The target was the CAAX protease from Campylobacter.

Target sequence: MNNLTNFNDLFSQMRLSSYNDDIVKHYDNLKLVGKITPKIATLEIILRNKLDSKLSEQDNDWIKNSNDENIKKAKDEIEYREKNKTLSHHQYLSRMSLGTIIYLIKKINYKTL

Starting minibinder sequence: MSEEQKELKRFIRAFFGILEELVEVVLDLSDEKKEEIKKLIRDKRDILLNYPEVPPDLVEKYFNELIDIVKKYSEKGISLKNFKDFL

In silico complex, binder last:
Amino acid sequence: MNNLTNFNDLFSQMRLSSYNDDIVKHYDNLKLVGKITPKIATLEIILRNKLDSKLSEQDNDWIKNSNDENIKKAKDEIEYREKNKTLSHHQYLSRMSLGTIIYLIKKINYKTL
Amino acid sequence: MSEEQKELKRFIRAFFGILEELVEVVLDLSDEKKEEIKKLIRDKRDILLNYPEVPPDLVEKYFNELIDIVKKYSEKGISLKNFKDFL
């Protein structure tokens, strides 16, 4: 089970909970989310750029050309959201979730993940 | 415990777990250094979870400290040990 998948689900649950319960009591949780989200976003950018820089040395179009089932799945999901259109490498990369990026780094480092 | 506190504690567990995973799989550090940082993450998580009512400001403080550690090491370089075999 992937800790990053659980994080995305919980992040979404926190937003939904604020609509269904005592709005005042949930506001502090929303403020906390707002304060940490930019730091998570900058970490995501760092990891995405480091991964892409290294993989692009081997193949400038590594997302499109990949035989990895999870890259294919991520690519297919992105294309579905974009009304089944083929995108550029940069467009695919920018739309990859943090979970996908961490999965790829994990697979590169551990082979048997 | 209130629903808001249950929600916050679930968020803490998930987020600190993600930080541990990042340290283990992403950072280009020795196993000893990785375990040192992961233990720091777990210790701060346990401090927060032991509060009957978790202070949001303390959660933010610990998030910022730990995220900053992960970001600083990530900027130095990430581990991509087998990238040639991957592609």

Every structure and effect on binding described here was computed by a structure prediction model, and is best read as a plausible estimate rather than a measurement.

## Design 1: L8S

The swap L8S lowered predicted affinity relative to the starting sequence, which remained the current lead. In the binder's first helix, L8 had only grazed target N29 and L32. Serine formed a hydrogen bond to N29, while the backbone hydrogen bond between binder E4 and that residue disappeared. The new polar contact apparently did not make up for what was lost.

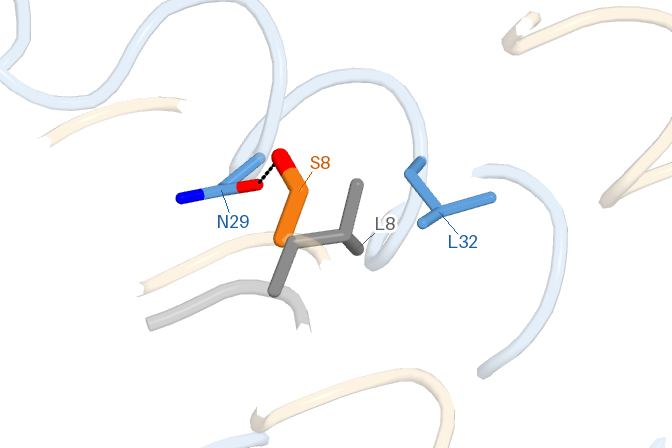
L8S beside target N29 and L32, with the old side chain in gray, the new one in orange and target residues in blue. Only one of the repeated predictions is pictured each time, with dashes for its possible hydrogen bonds; only those that persist from model to model count as bonds in the text.

## Design 2: K71G+F83Q

K71G+F83Q was predicted to be strongly deleterious. Binder K71, in the third helix, had hydrogen-bonded to target T42 and rested against L43 and I46, despite the like charge of K39 nearby. F83, in the binder's terminal loop, had lain against target K54 and Q58. Both swaps removed nonpolar surface, but the variant could not be placed reliably, and their effects could not be separated.

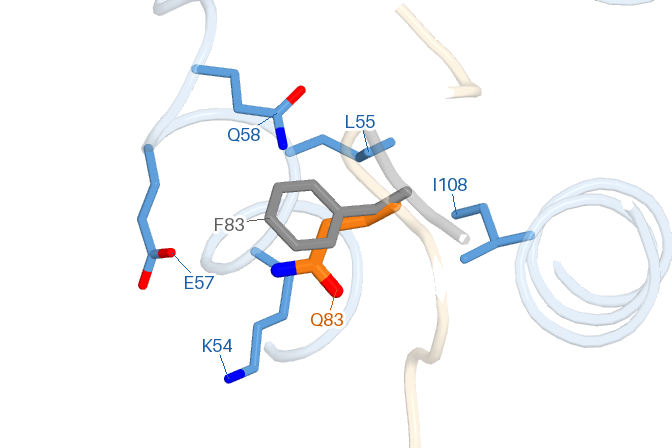
F83Q with target K54, L55, E57, Q58 and I108.

## Design 3: V26Y

With V26Y, predicted affinity was far lower. This first-helix valine had touched target I105, and no dependable binding arrangement emerged once it was replaced. A site suited to a small branched side chain may have lacked room for a phenol ring.

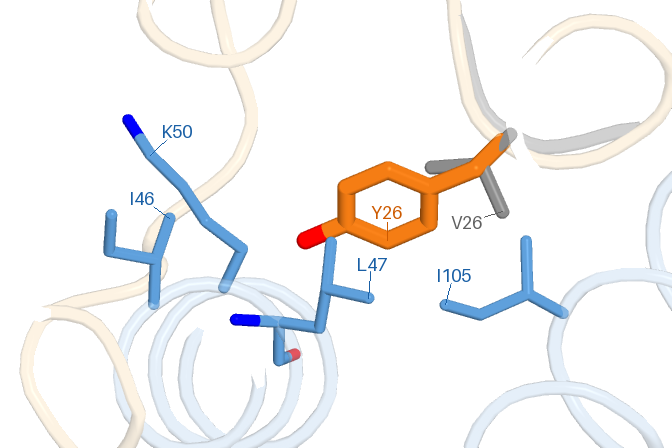
V26Y laid onto the earlier design's pose, with target I46, L47, K50 and I105.

## Design 4: L22Y+N64E

The pair L22Y+N64E was predicted to be neutral and was not retained. The binder shifted, and its first-helix residue 22 exchanged contact with target I102 for L43 and I46. In the third helix, E64 formed a salt bridge with target K39, which asparagine had simply touched. These gains may have been offset by the loss of backbone hydrogen bonds to target N29 and N109.

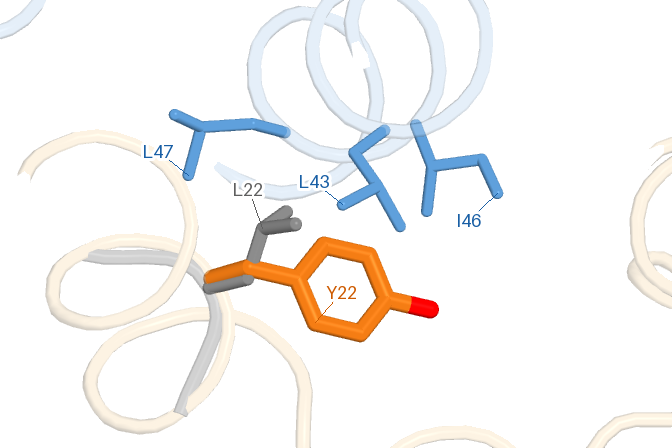
L22Y with target L43, I46 and L47, the old binder laid onto the new pose.

## Design 5: L22M+K71S

Predicted affinity was lower for L22M+K71S. Methionine reached target L43 and L47 in place of I102, whereas serine kept none of the lysine's contacts with target T42, L43 and I46. As in design 2, shortening binder residue 71 was a plausible cause, although neither design tested it alone.

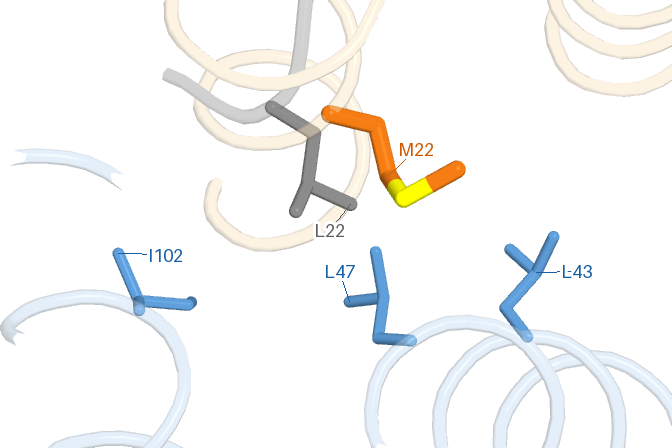
L22M among target L43, L47 and I102.

## Design 6: F11Y+N82Q

F11Y+N82Q gave a much lower predicted affinity. Binder F11, in the first helix, had nestled against target F7, M14 and I36, while binder N82, in the terminal loop, had hydrogen-bonded to the backbone of target I108 and touched K111. Burying a hydroxyl among nonpolar residues could have been costly, but the modelled complex was too uncertain to confirm this.

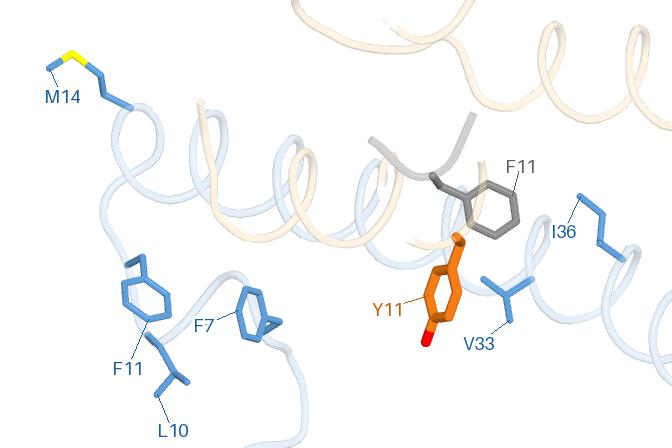
Binder swap F11Y with target F7, L10, F11, M14, V33 and I36.

## Design 7: I67V

I67V left predicted affinity essentially unchanged, and the current lead stood. The smaller third-helix side chain still met target K39 and also touched L43, while binder V26 gained contact with target L47. The position seemed to tolerate the loss of a carbon because its packing survived.

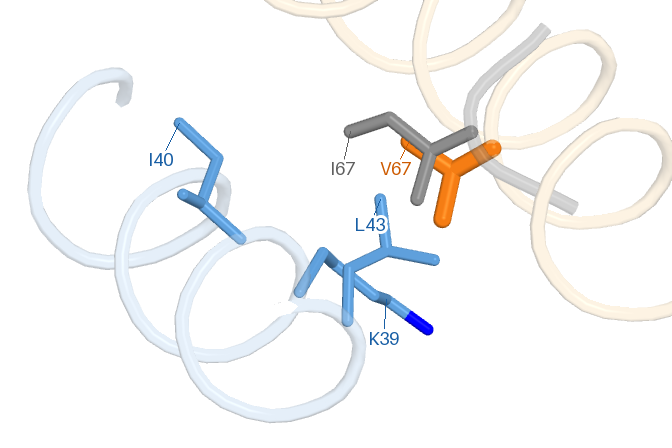
I67V beside target K39, I40 and L43.

## Design 8: I18A+K84L

Together, I18A+K84L were predicted to be highly deleterious. I18, in the binder's first helix, had leaned on target N3, L4 and F7, whereas loop residue K84 had scarcely reached target Q58. Truncating the better-engaged isoleucine was the likelier cause, though the swaps were not separated and the variant had no trustworthy placement.

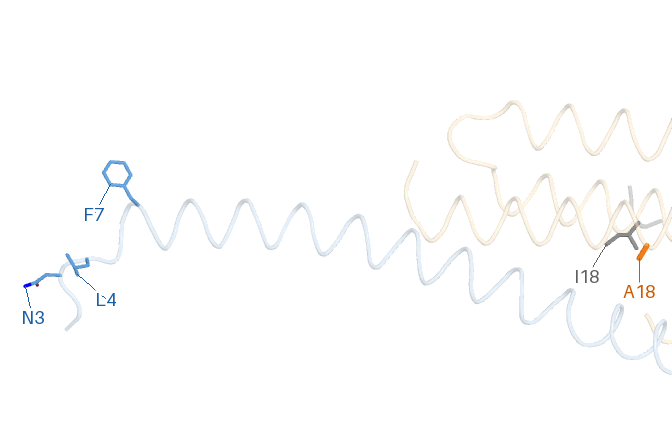
I18A with target N3, L4 and F7.

## Design 9: G77W+N82Y

G77W+N82Y lowered predicted affinity. Binder loop residue 77 made no lasting target contact as either glycine or tryptophan. Tyrosine at 82 gave up the asparagine's hydrogen bonding to target I108 and its contact with K111, and the binder shifted. The added rings found no partner and may have disturbed the loop, as may the loss of a flexible glycine.

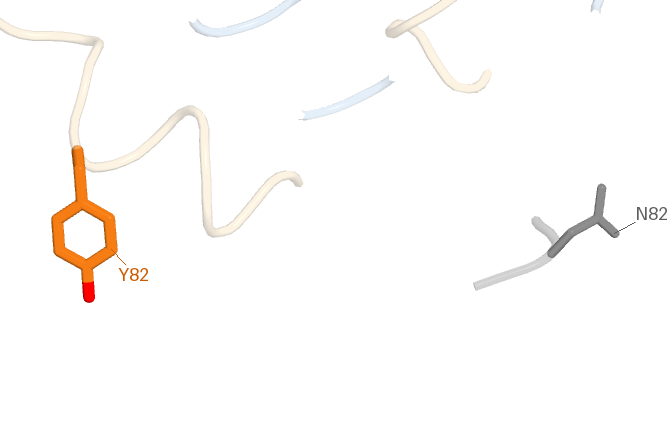
N82Y, with the old binder laid onto the new pose and no target residue near enough to draw.

## Design 10: L8S+K81Q

For L8S+K81Q, predicted affinity was far lower. Binder L8 had brushed target N29 and L32, and loop residue K81 had shared a backbone hydrogen bond with target N109. The variant yielded no reliable complex. Because L8S alone had been less damaging, K81Q probably added to the loss, although a backbone contact does not explain why its side chain mattered.

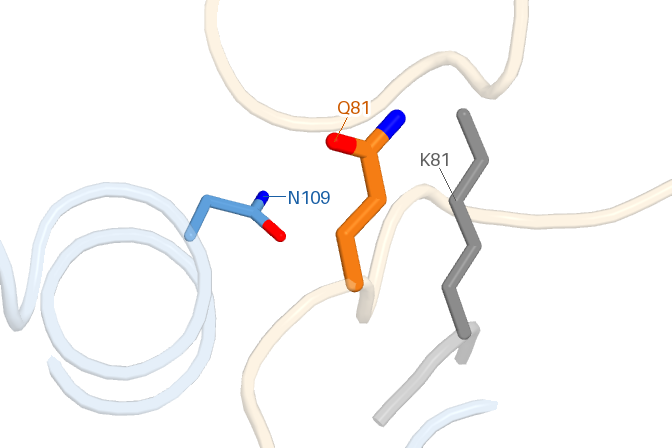
K81Q next to target N109.

## Design 11: E75G+F86L

The combination E75G+F86L was predicted to be deleterious. Third-helix E75 had touched target I46 and made a backbone hydrogen bond with K50, and glycine did neither. Binder F86 had sat among target L55, D68, I71, K107 and I108, but in the shifted complex leucine met T42 instead. Either a less stable helix or the loss of the loop's aromatic anchor could have been responsible.

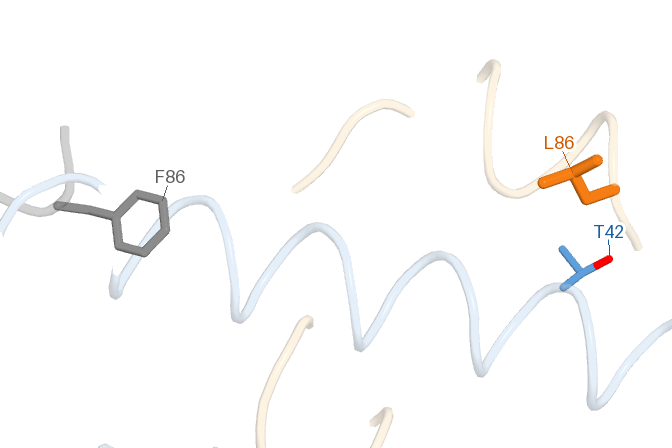
F86L with target T42, the old binder laid onto the new pose.

## Design 12: N82R

N82R made no appreciable difference to predicted affinity and was not carried forward. Arginine only skimmed target I108, N109, K111 and T112, losing the asparagine's hydrogen bonding to I108. That bonding therefore appeared dispensable, which cast some suspicion on the accompanying swaps in designs 6 and 9.

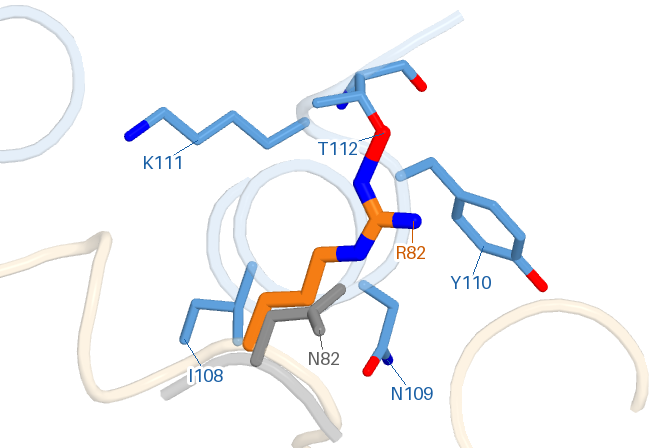
N82R alongside target I108, N109, Y110, K111 and T112.

## Design 13: E24V+E75G

Predicted affinity was sharply lower with E24V+E75G. First-helix E24 had formed a backbone hydrogen bond with target Y110, and binder E75 had engaged target I46 and K50. The new contacts could not be assigned with confidence. Both designs containing E75G had now fared poorly, consistent with glycine weakening the helix, though each carried another swap.

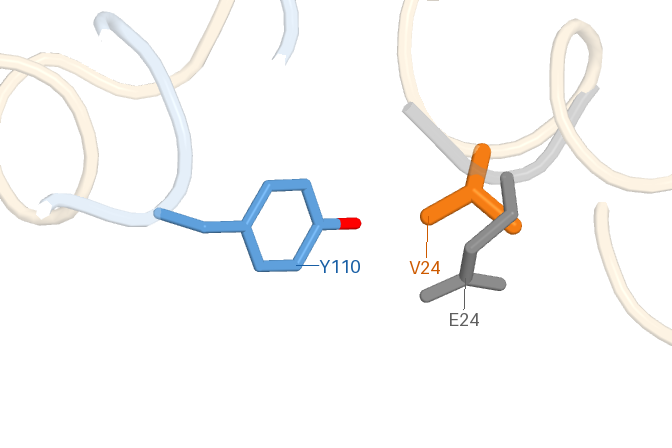
E24V laid onto the earlier design's pose, near target Y110.

## Design 14: K81A+L87Y

K81A+L87Y was predicted to be severely deleterious. In the current lead, K81 had made its backbone hydrogen bond with target N109, and the terminal L87 had fitted against target L55, Q58 and W62. The variant's position was unresolved. Alanine might have altered the loop, or tyrosine might have been too bulky for the leucine's site.

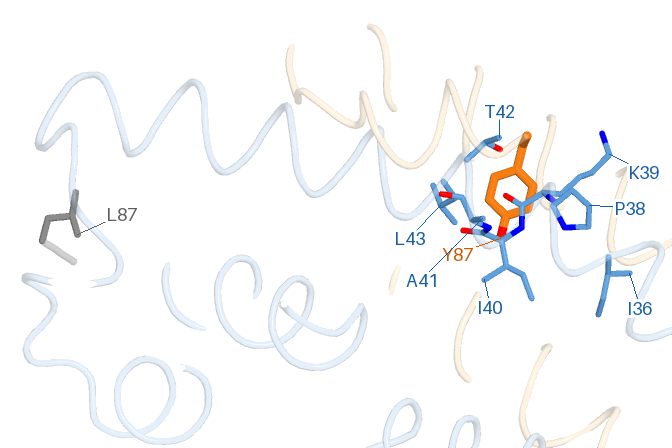
L87Y laid onto the earlier design's pose, with target I36, K39, I40, T42 and L43 among the residues drawn.

## Design 15: E75L+L87M

E75L+L87M gave a higher predicted affinity and became the current lead. L75 preserved the contact with target I46 and the backbone hydrogen bond with K50. M87 stayed against target L55 and Q58 but no longer reached W62. Leucine plausibly suited the nonpolar I46 better than a charged glutamate had, although the contacts changed little and neither swap could be credited alone.

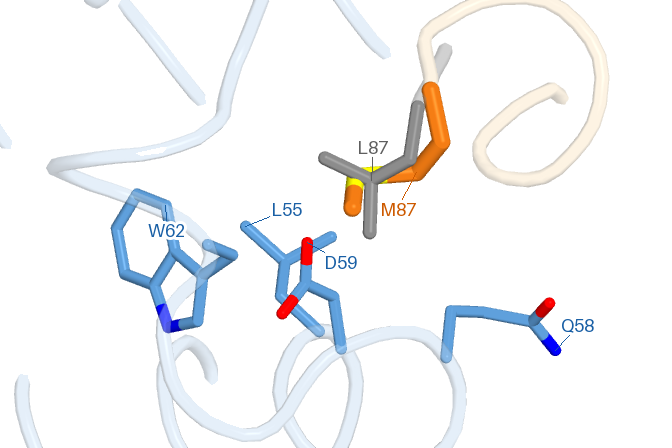
L87M with target L55, Q58, D59 and W62.

## Design 16: S74L

Added to the current lead, S74L was predicted to be beneficial and was kept. The third-helix serine had made only glancing contact with target L43, I46, L47 and K50, whereas leucine settled against L43 and I46. Nearby, binder I78 gained target L47 and lost I105, and binder V70 lost target L43. Covering this hydrophobic patch with a larger nonpolar side chain probably accounted for the gain.

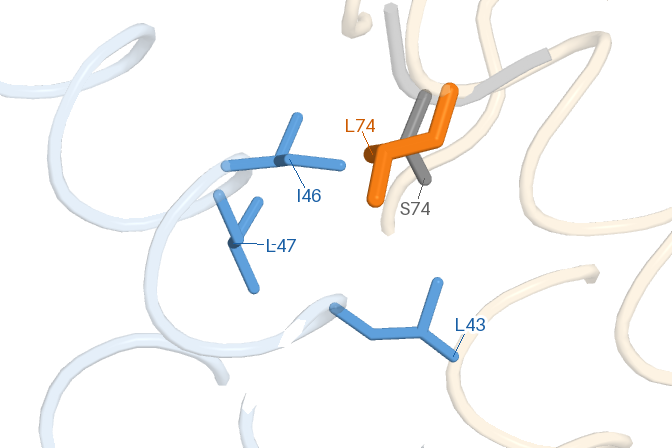
S74L facing target L43, I46 and L47.

## Design 17: E21T+I67Y

With E21T+I67Y, predicted affinity was higher, and both swaps entered the current lead. Each position kept its partners: target I102 for first-helix residue 21, and target K39 and L43 for residue 67. Elsewhere, binder I18, L22 and F63 gained contacts with target I40, L43 and K39, respectively. Removing a charge beside I102 or laying a broad ring along K39 may have improved the fit.

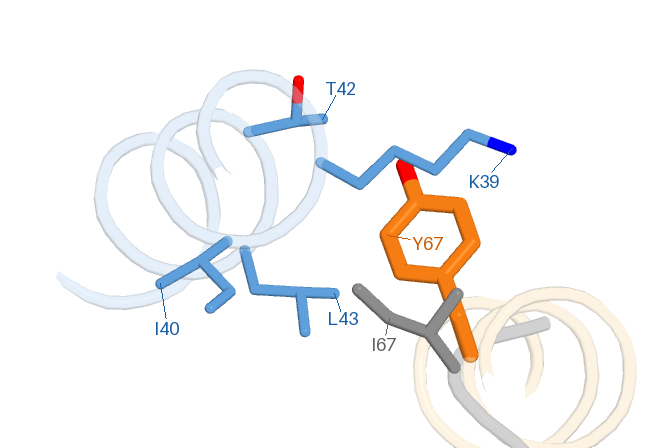
I67Y with target K39, I40, T42 and L43.

## Design 18: F63W+N82H

F63W+N82H was predicted to be neutral, leaving the current lead in place. In the third helix, tryptophan covered target I36, K39 and I40, as phenylalanine had. Histidine retained the backbone-to-backbone hydrogen bond with target I108 and touched N109 and K111, but lacked the asparagine's side-chain bond. The largely conserved contacts were consistent with tolerance at both positions.

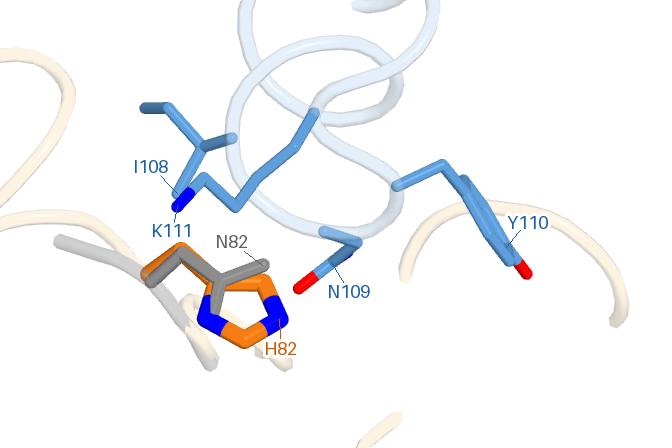
N82H beside target I108, N109, Y110 and K111.

## Design 19: V25N+N64D

V25N+N64D had a lower predicted affinity than the current lead. First-helix V25 had rested on target K106 and made a backbone hydrogen bond with N109, whereas asparagine lay against I102 and I105. Binder D64 replaced a hydrogen bond to target K39 with a salt bridge. The binder shifted, and its V26 lost target L47 and I105. Placing a polar amide against isoleucines may have outweighed any benefit from the charge pair.

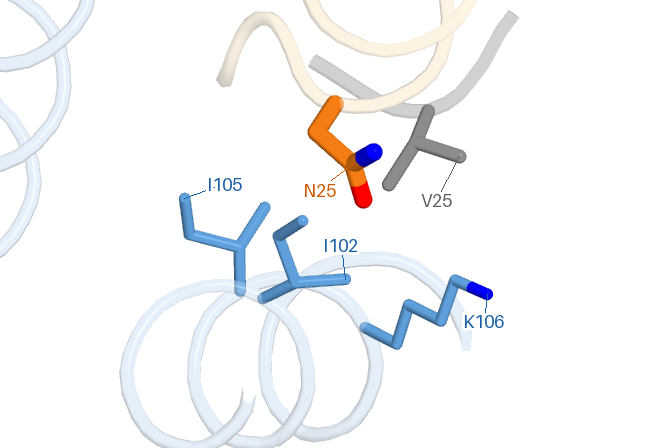
V25N with target I102, I105 and K106.

## What the predictions favored

Design 17 was the best overall, with a predicted affinity far higher than that of the start. It carried E21T+I67Y+S74L+E75L+L87M.

Final sequence: MSEEQKELKRFIRAFFGILETLVEVVLDLSDEKKEEIKKLIRDKRDILLNYPEVPPDLVEKYFNELYDIVKKYLLKGISLKNFKDFM

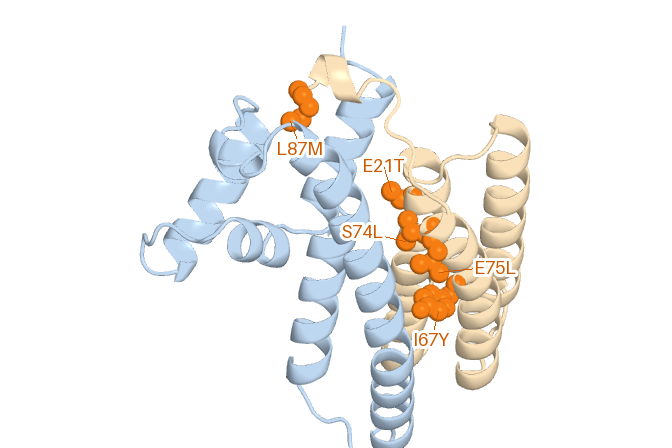
The whole final complex, with the target in pale blue, the binder in pale orange and side chains that differ from the start as orange spheres.

The predictions favored nonpolar coverage of the target's helical surface from I36 to L47. On the binder's third helix, this meant an aromatic residue at 63, tyrosine or a branched aliphatic residue at 67, the long lysine at 71, and leucines at 74 and 75. Only for L74 was a benefit isolated. On the first helix, F11, F15, I18 and L22 completed this face, while compact, uncharged T21, V25 and V26 met target I102, K106 and I105.

The binder's terminal loop held target N109 through backbone hydrogen bonds at residues 79 to 81, and placed hydrophobic L80, F83, F86 and M87 against the region around target K54, L55 and I108. Binder position 82 accepted arginine or histidine, and designs adding a salt bridge from position 64 showed no net gain.

The predictions disfavored serine at binder position 8 and a bulky tyrosine at 26. With less certainty, since the evidence came from paired swaps, they also argued against shortening 18, 71 or 86, adding polarity at 11, 25 or 83, replacing K81, and introducing glycine at 75 or large rings at 77 or 87.